# Reading an antibody interface with SsgB

The target is the sporulation-specific cell division protein SsgB from Streptosporangiales.

Target sequence: MSSSGTSITCEVGLQLIVPDRAPVPLVARLDYSVDDPYAIRAAFHVGDDEPVEWIFARELLTVGIIRETGEGDVRIWPSQDGKERMVNIALSSPFGQARFHAQVAPLSEFLHRTYELVPAGQESDYIDIDAEIAEHLS

Starting antibody Fv, numbered sequentially along each chain: VH: QVQLVQSGAEVKKPGASVKVSCKAFGYNFTYAFIHWVRQAPGQGLEWVGWIYVSRGRTNYAQKFQGRVTMTRDTSISTAYMELSRLRSDDTAVYYCAREYNGPKTLAIWGQGTMVTVSS VL: DIQMTQSPSSVSASVGDRVTIACRASESIKNKLNWYQQRPGKAPQLLIYAATNLLSGVPSRFSGSGSGTDFTLTINSLQPEDFATYYCQQYYSEPWTFGGGTKLEIK

Here is the predicted structure of the unmutated complex.
Amino acid sequence: MSSSGTSITCEVGLQLIVPDRAPVPLVARLDYSVDDPYAIRAAFHVGDDEPVEWIFARELLTVGIIRETGEGDVRIWPSQDGKERMVNIALSSPFGQARFHAQVAPLSEFLHRTYELVPAGQESDYIDIDAEIAEHLS
Amino acid sequence: QVQLVQSGAEVKKPGASVKVSCKAFGYNFTYAFIHWVRQAPGQGLEWVGWIYVSRGRTNYAQKFQGRVTMTRDTSISTAYMELSRLRSDDTAVYYCAREYNGPKTLAIWGQGTMVTVSS
Amino acid sequence: DIQMTQSPSSVSASVGDRVTIACRASESIKNKLNWYQQRPGKAPQLLIYAATNLLSGVPSRFSGSGSGTDFTLTINSLQPEDFATYYCQQYYSEPWTFGGGTKLEIK
């Protein structure tokens, strides 16, 4: 996990769940920036191709570790693998559907660091006020 | 199910402005990149630019810089493209399209909005 | 800006034929190339992404190949519904640019 005064980056090992086959281990890179304070950017490294990138609400991941939640093409819910607390991330797209299975602890630590950088409820302090006003007038 | 529905056809005189809307359904609009692509009658596709809905950040092709403005209203899941100082060679069908996360592709397209500029 | 050159600009072929459409980039774009199909009066539809990958639901008679500067879309065993214009598009750098299109006419 690496950070600067404006961003947090970490890599998380996880498994792609494939029906009727053994899970495929892979790595996701998680990014958070004060420049987009409500969002997490996740890049999934599958095979030799360029990573598959997804952007979704930070709160969606925070809630999804505790209870099932989702919006549109992203669903996140907790599970258990023996004594280990796990989280599932299901993504759907025109390219197909994917389900990832990950340990909660690394994701929890990433989220904690993002909330140290921008506390929950203070995200609006990083938003351009002039752009917000212009949007509302249109 | 995901779709983009655009505003109706427009007829404008040279020098006027046009604002085209693109309403998103069945999708998380807030974290989407919405692109605009135009096509003059009988011609190919030309990229105009994109807007990242969450932050309202934009990037325009150099050809349109200074004449195009892309905006959005997240409360009604709608993106807008405004083109000013219209001239006859701006006559085209204007499409909005969603860049799908992952490979940078335009997998979901609006039906197109015909803008005709004539004196 | 990266220029995309498509050839041929049009082609006439019979049902069952194999058709090949070429796309060349003015500089290397690695595999960052998409192919779209556009039927008359309709919006473009994505067929192939990252040069070689078929979008879910696209018939297997379509295939893409190439990397770097030279790319090919191939339609094996042409069907009547394949009558359309085909565009390549690079996303290696902005501005995103399209090829000039190849109009496929069924004899």
């Amino acid at each position: 996990m690496s950070s600067s005064g404006t961003s947090i980056t970490c890599e998380v090992g996880l498994q792609l769940i494939v029906p009727d086959r053994a899970p495929v281990p892979l790595v996701a890179r998680l990014d958070y920036s004060v420049d987009d304070p409500y969002a997490i950017r996740a890049a999934f490294h599958v095979g030799d191709d360029e990573p598959v990138e997804w952007i979704f609400a930070r709160e969606l991941l925070t809630v999804g570790i505790i209870r099932e939640t989702g919006e549109g093409d992203v669903r996140i819910w907790p599970s258990q693998d023996g004594k280990e607390r796990m989280v599932n991330i299901a993504l759907s797209s025109p390219f197909g559907q994917a389900r990832f299975h990950a340990q909660v602890a690394p994701l929890s630590e990433f989220l904690h660091r993002t909330y140290e950088l921008v506390p929950a409820g203070q995200e609006s302090d990083y938003i351009d006020i002039d752009a917000e006003i212009a949007e509302h007038l249109s | 199910q995901v779709q983009l529905v655009q505003s109706g056809a427009e007829v404008k005189k040279p020098g006027a402005s046009v604002k085209v809307s693109c309403k998103a359904f069945g999708y998380n609009f807030t974290y989407a990149f919405i692109h605009w692509v135009r096509q003059a009658p009988g011609q190919g596709l030309e990229w105009v630019g994109w807007i990242y809905v969450s932050r309202g950040r934009t990037n325009y092709a150099q050809k349109f810089q200074g004449r195009v403005t892309m905006t959005r209203d997240t409360s009604i899941s709608t993106a807008y493209m405004e083109l000013s100082r219209l001239r006859s060679d701006d006559t085209a069908v204007y499409y909005c399209a969603r860049e799908y996360n992952g490979p940078k592709t335009l997998a979901i397209w609006g039906q197109g909005t015909m803008v005709t500029v004539s004196s | 800006d990266i220029q995309m050159t498509q050839s041929p600009s049009s082609v006439s072929a019979s049902v069952g034929d194999r058709v090949t459409i070429a796309c060349r980039a003015s500089e290397s774009i690695k595999n960052k190339l998409n192919w779209y199909q556009q039927r008359p009066g309709k919006a473009p539809q994505l067929l192939i992404y990252a040069a070689t990958n078929l979008l879910s639901g696209v018939p297997s008679r379509f295939s893409g190949s190439g990397s770097g500067t030279d790319f090919t879309l191939t339609i094996n065993s042409l069907q009547p519904e394949d009558f359309a214009t085909y565009y390549c598009q690079q996303y290696y750098s902005e501005p995103w640019t399209f090829g000039g299109g190849t109009k496929l006419e069924i004899k």

All structures and binding changes here are computed predictions, unconfirmed by measurement.

## Heavy-chain Y31S

Problem: Is heavy-chain Y31S bad news for binding?

Solution: Yes, predicted binding suffers greatly relative to the starting design. Heavy-chain Tyr31 rests against target Ala39, Ile55, Phe56 and Ala57, a nonpolar patch of strand residues. With serine, the antibody cannot be placed reliably, probably because such a small, polar side chain leaves the patch uncovered.

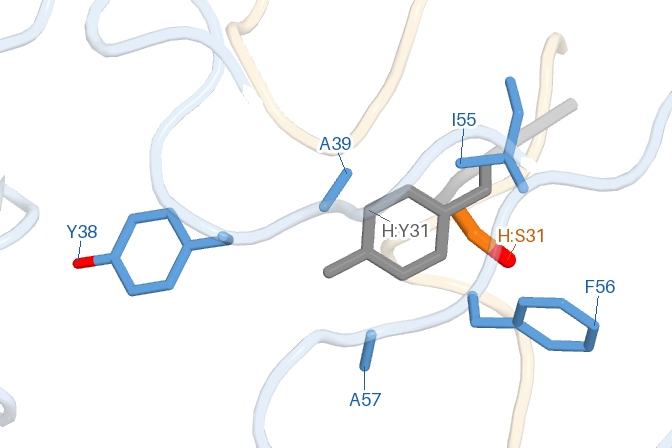
Heavy-chain Y31S beside target Ala39, Ile55, Phe56 and Ala57, with the old side chain gray, the new orange and target residues blue. The close-ups each come from a single predicted structure, whose polar contacts are dashed; a bond that most other predictions lack is treated as absent in the text.

## Heavy-chain Y52F+R55N

Problem: Does heavy-chain Y52F+R55N impair binding?

Solution: Yes, predicted binding is severely impaired. Heavy-chain Tyr52 hydrogen-bonds to target Asp36, while heavy-chain Arg55 bonds to the backbone of target Asp35 and Tyr126. Phenylalanine lacks the hydroxyl, and asparagine lacks arginine's reach and charge. The mutant's placement is uncertain, and either loss could be responsible.

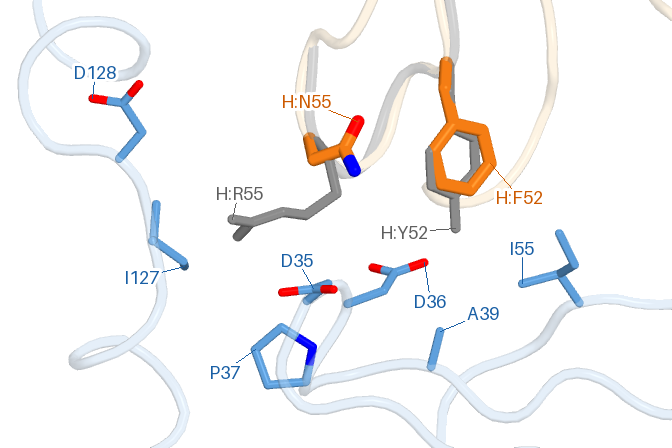
Heavy-chain Y52F+R55N, overlaid on the earlier pose, near target Asp35, Asp36, Ile55 and Ile127.

## Heavy-chain N101G + light-chain Y91D

Problem: Is the mutant with heavy-chain N101G + light-chain Y91D a stronger binder?

Solution: No, it is predicted to bind about as well, and is not kept. Heavy-chain Asn101 lies against target Glu53 and Trp54, whereas glycine only grazes Glu53. Light-chain position 91 makes no lasting contact before or after. Both substitutions may be harmless, or their effects may cancel.

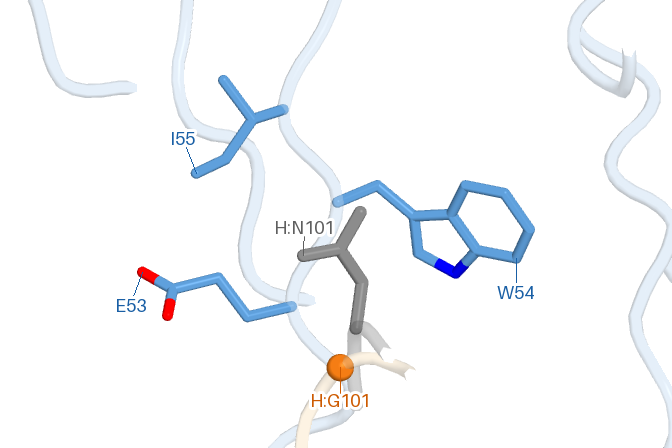
Heavy-chain N101G beside target Glu53, Trp54 and Ile55.

## Heavy-chain R98S

Problem: Does heavy-chain R98S give SsgB a stronger partner than the best design so far?

Solution: No, a weaker one is predicted. Heavy-chain Arg98 only brushes target Asp73, but serine removes a positive charge near that acid, which may matter. Elsewhere, heavy-chain Tyr52 loses its contact with target Ile55, while heavy-chain Asn101 gains a hydrogen bond to that residue's backbone.

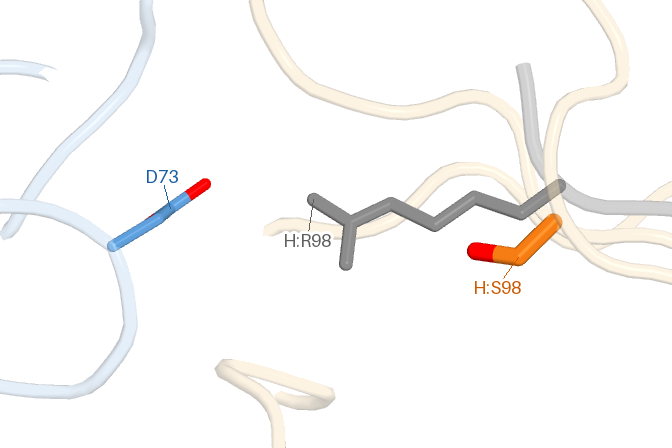
Heavy-chain R98S beside target Asp73.

## Heavy-chain Y31I+Y52V

Problem: Evaluate heavy-chain Y31I+Y52V: better binder, worse binder, or equivalent?

Solution: A far worse binder in the prediction, with no dependable placement. Both tyrosines touch target Ile55, and heavy-chain Tyr52 also bonds to target Asp36. Their smaller, branched replacements offer neither ring nor hydroxyl, suggesting that nonpolar character alone is not enough for this pair.

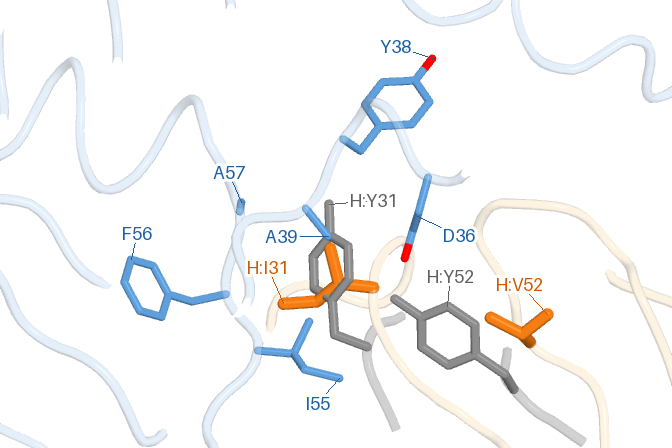
Heavy-chain Y31I+Y52V near target Asp36, Ala39, Ile55 and Phe56.

## Heavy-chain Y52H+S54T

Problem: After heavy-chain Y52H+S54T, does binding go down?

Solution: Yes, predicted binding falls steeply, and no clear binding mode emerges. Heavy-chain Tyr52 and Ser54 both hydrogen-bond to target Asp36. Their replacements can also donate hydrogen bonds, but histidine is shorter and threonine adds a methyl group, so the geometry may no longer suit.

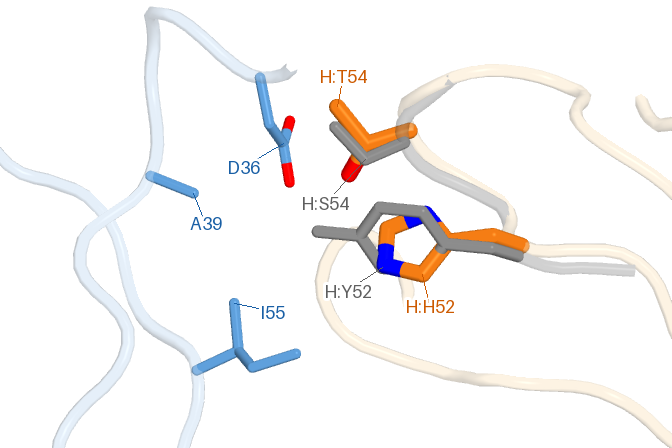
Heavy-chain Y52H+S54T, overlaid on the earlier pose, near target Asp36, Ala39 and Ile55.

## Heavy-chain A32S + light-chain Y91F

Problem: Is heavy-chain A32S + light-chain Y91F bad news for binding?

Solution: No, the prediction is neutral, and the starting design stays. Neither position holds a persistent target contact before or after. Light-chain Lys32 loses its packing against target Glu50, apparently at little net cost.

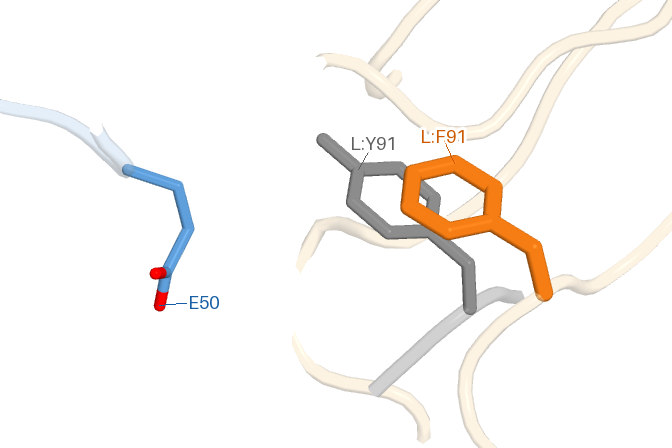
Light-chain Y91F near target Glu50.

## Heavy-chain Y31F+F33Y

Problem: Does heavy-chain Y31F+F33Y impair binding?

Solution: No, it improves predicted binding and becomes the best design so far. Heavy-chain Phe31 keeps the nonpolar patch covered and also meets target Tyr38. Heavy-chain Phe33 only skims target Ile55, whereas tyrosine, with its added hydroxyl, hydrogen-bonds to target Arg41. Both changes plausibly help, but their contributions cannot be separated.

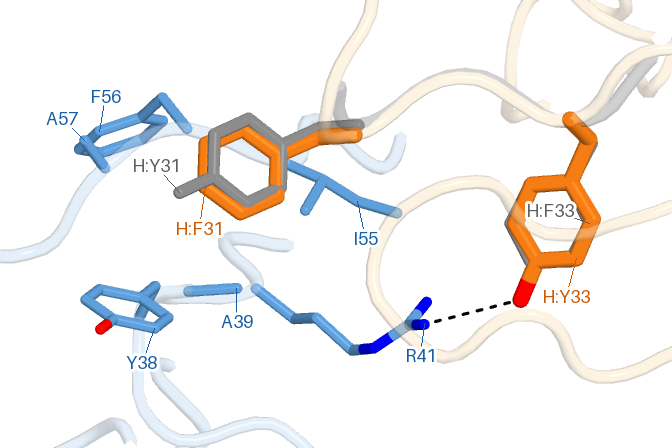
Heavy-chain Y31F+F33Y among target Tyr38, Ala39, Arg41 and Ile55.

## Heavy-chain F31N+P103V

Problem: Is the heavy-chain F31N+P103V mutant a stronger binder?

Solution: No, it is predicted to be much weaker, and its position on SsgB is unresolved. Asparagine puts a small amide where a ring covers the nonpolar patch, echoing the earlier serine. However, valine also replaces a rigid proline that contacts target Phe95, so the blame may be shared.

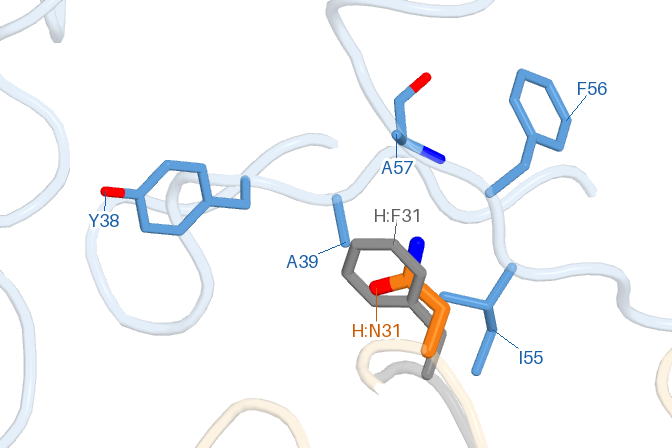
Heavy-chain F31N beside target Tyr38, Ala39, Ile55 and Phe56.

## Heavy-chain F31Y+T105I

Problem: Does heavy-chain F31Y+T105I give SsgB a stronger partner than the best design so far?

Solution: No, a far weaker one is expected. Restoring heavy-chain Tyr31 gives up target Tyr38, while heavy-chain Ile105 touches target Phe95 as threonine does. Heavy-chain Arg55 also loses packing with target Asp35, and heavy-chain Tyr100 loses its hydrogen bond to target Asp73. The bulkier isoleucine may shift CDR-H3, but neither substitution is isolated, and the contacts only partly explain so large a drop.

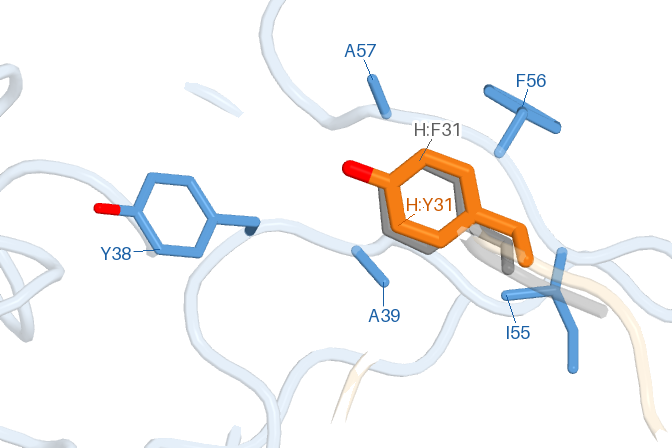
Heavy-chain F31Y beside target Tyr38, Ala39, Ile55 and Phe56.

## Heavy-chain K104L

Problem: Evaluate heavy-chain K104L: better, worse, or equivalent?

Solution: Predicted binding is far worse, and the complex cannot be modelled with confidence. Heavy-chain Lys104 has no stable target contact, so contacts do not explain this. Leucine might alter the shape of CDR-H3, or the lost charge might matter near this acidic site.

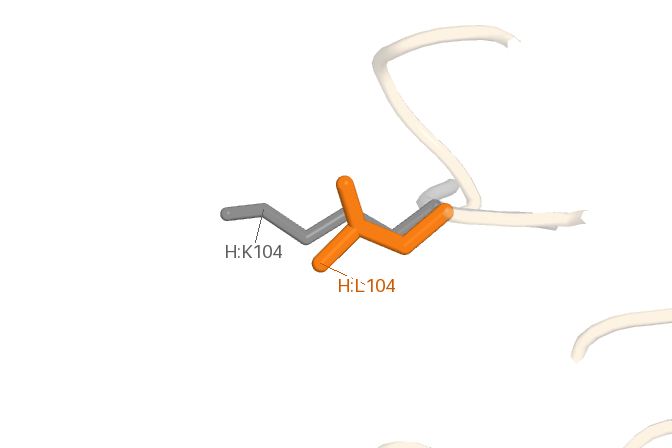
Heavy-chain K104L, with no target residue close enough to draw.

## Heavy-chain Y52F

Problem: After heavy-chain Y52F alone, does binding go down?

Solution: Yes, predicted binding drops sharply, leaving no trustworthy placement. Only the hydroxyl is removed, which points to the hydrogen bond with target Asp36 as crucial. A ring able to cover target Ile55 appears insufficient.

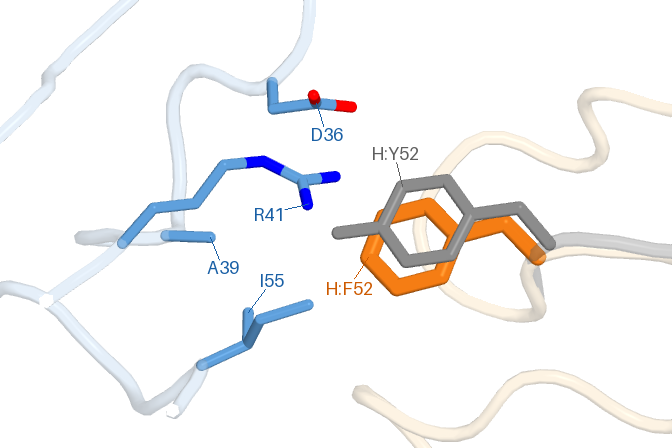
Heavy-chain Y52F near target Asp36, Ala39, Arg41 and Ile55.

## Heavy-chain Y52W

Problem: Is heavy-chain Y52W bad news for binding?

Solution: Yes, predicted binding suffers badly, and the fit is again uncertain. Tryptophan can donate a hydrogen bond, but from a different place on a larger ring. It probably cannot reach target Asp36 while fitting against target Ile55 as tyrosine does.

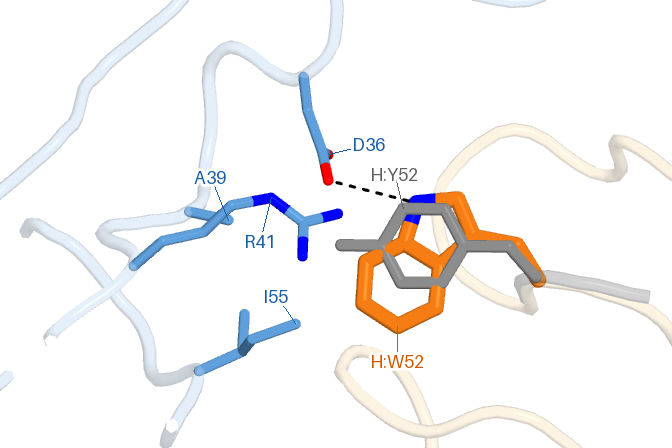
Heavy-chain Y52W near target Asp36, Ala39, Arg41 and Ile55.

## Heavy-chain N101G

Problem: Does heavy-chain N101G alone impair binding?

Solution: No, it improves predicted binding and is carried forward. In the design it replaces, heavy-chain Asn101 only grazes target Glu53, Trp54 and Ile55. Glycine forms a backbone-to-backbone hydrogen bond with Glu53, perhaps because its small size and flexibility let the loop meet the strand.

Heavy-chain Ile108 now contacts target Pro94, and light-chain Tyr91 hydrogen-bonds to target Glu50. Heavy-chain Arg55 loses packing with target Asp35 and heavy-chain Tyr100 its bond to target Asp73, so those losses seem affordable.

The earlier, neutral mutant containing N101G also carries light-chain Y91D, which puts an acid near target Glu50 and may mask the benefit. It lacks heavy-chain Y31F+F33Y too, so that explanation is tentative.

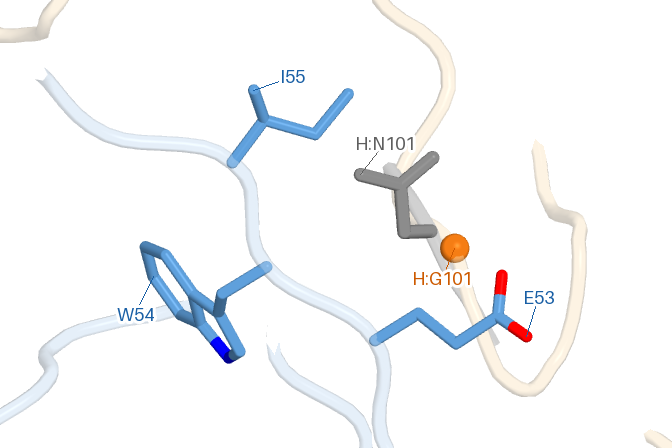
Heavy-chain N101G beside target Glu53, Trp54 and Ile55.

## Heavy-chain P103N+T105P

Problem: Is the heavy-chain P103N+T105P mutant a stronger binder?

Solution: No, it is predicted to be weaker. Heavy-chain Pro103 now rests against target Glu50, which asparagine scarcely reaches, and light-chain Tyr91 loses its bond to the same glutamate. Heavy-chain Pro105 keeps the contact with target Phe95, joined by heavy-chain Ala107. Moving the proline may reshape the loop at the expense of target Glu50.

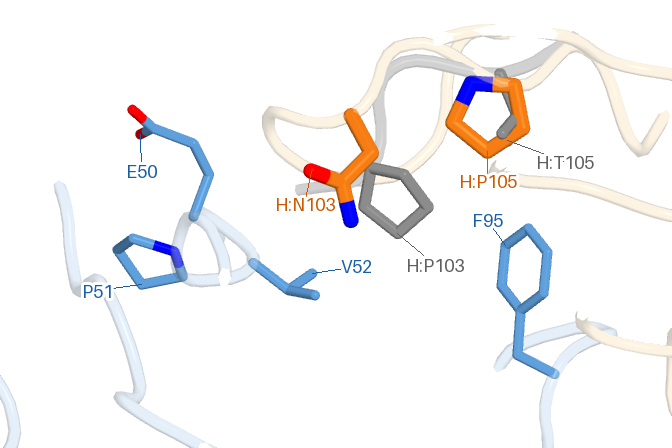
Heavy-chain P103N+T105P near target Glu50, Pro51, Val52 and Phe95.

## Heavy-chain Y31F+F33Y+N101G

The best design overall carries heavy-chain Y31F+F33Y+N101G. It is predicted to bind far better than the start, with moderate confidence in the modelled interface.

Final sequence: VH: QVQLVQSGAEVKKPGASVKVSCKAFGYNFTFAYIHWVRQAPGQGLEWVGWIYVSRGRTNYAQKFQGRVTMTRDTSISTAYMELSRLRSDDTAVYYCAREYGGPKTLAIWGQGTMVTVSS VL: DIQMTQSPSSVSASVGDRVTIACRASESIKNKLNWYQQRPGKAPQLLIYAATNLLSGVPSRFSGSGSGTDFTLTINSLQPEDFATYYCQQYYSEPWTFGGGTKLEIK

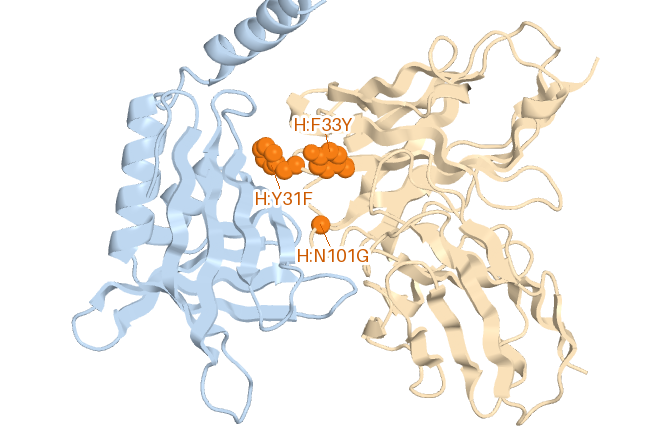
The whole complex, with SsgB pale blue, the antibody pale orange and heavy-chain Y31F+F33Y+N101G as orange spheres.

## What SsgB wants from a binder

The predictions favor an aromatic ring at heavy-chain position 31, over target Ala39, Ile55, Phe56 and Ala57. The preferred pairing is phenylalanine there with heavy-chain Tyr33, which reaches target Arg41. Around target Asp36, they favor keeping heavy-chain Tyr52, whose hydroxyl appears essential, alongside Ser54 and Arg55, which are never tested alone.

In the heavy chain's CDR-H3, they favor positively charged Arg98, which ends up in a salt bridge with target Asp73, and glycine at 101 against the backbone of target Glu53. Target Glu50 is met by heavy-chain Pro103, the charge of light-chain Lys32 and the hydroxyl of light-chain Tyr91. Target Pro94 and Phe95 sit among largely nonpolar surfaces from heavy-chain Tyr100, Thr105, Ala107 and Ile108 and light-chain Leu46, Tyr49 and Leu55.

On the heavy chain, the predictions argue against small polar residues at 31, replacing Tyr52, removing the charge at 98 or moving the proline from 103 to 105. They also disfavor leucine in place of heavy-chain Lys104, even though that lysine makes no lasting contact with the target.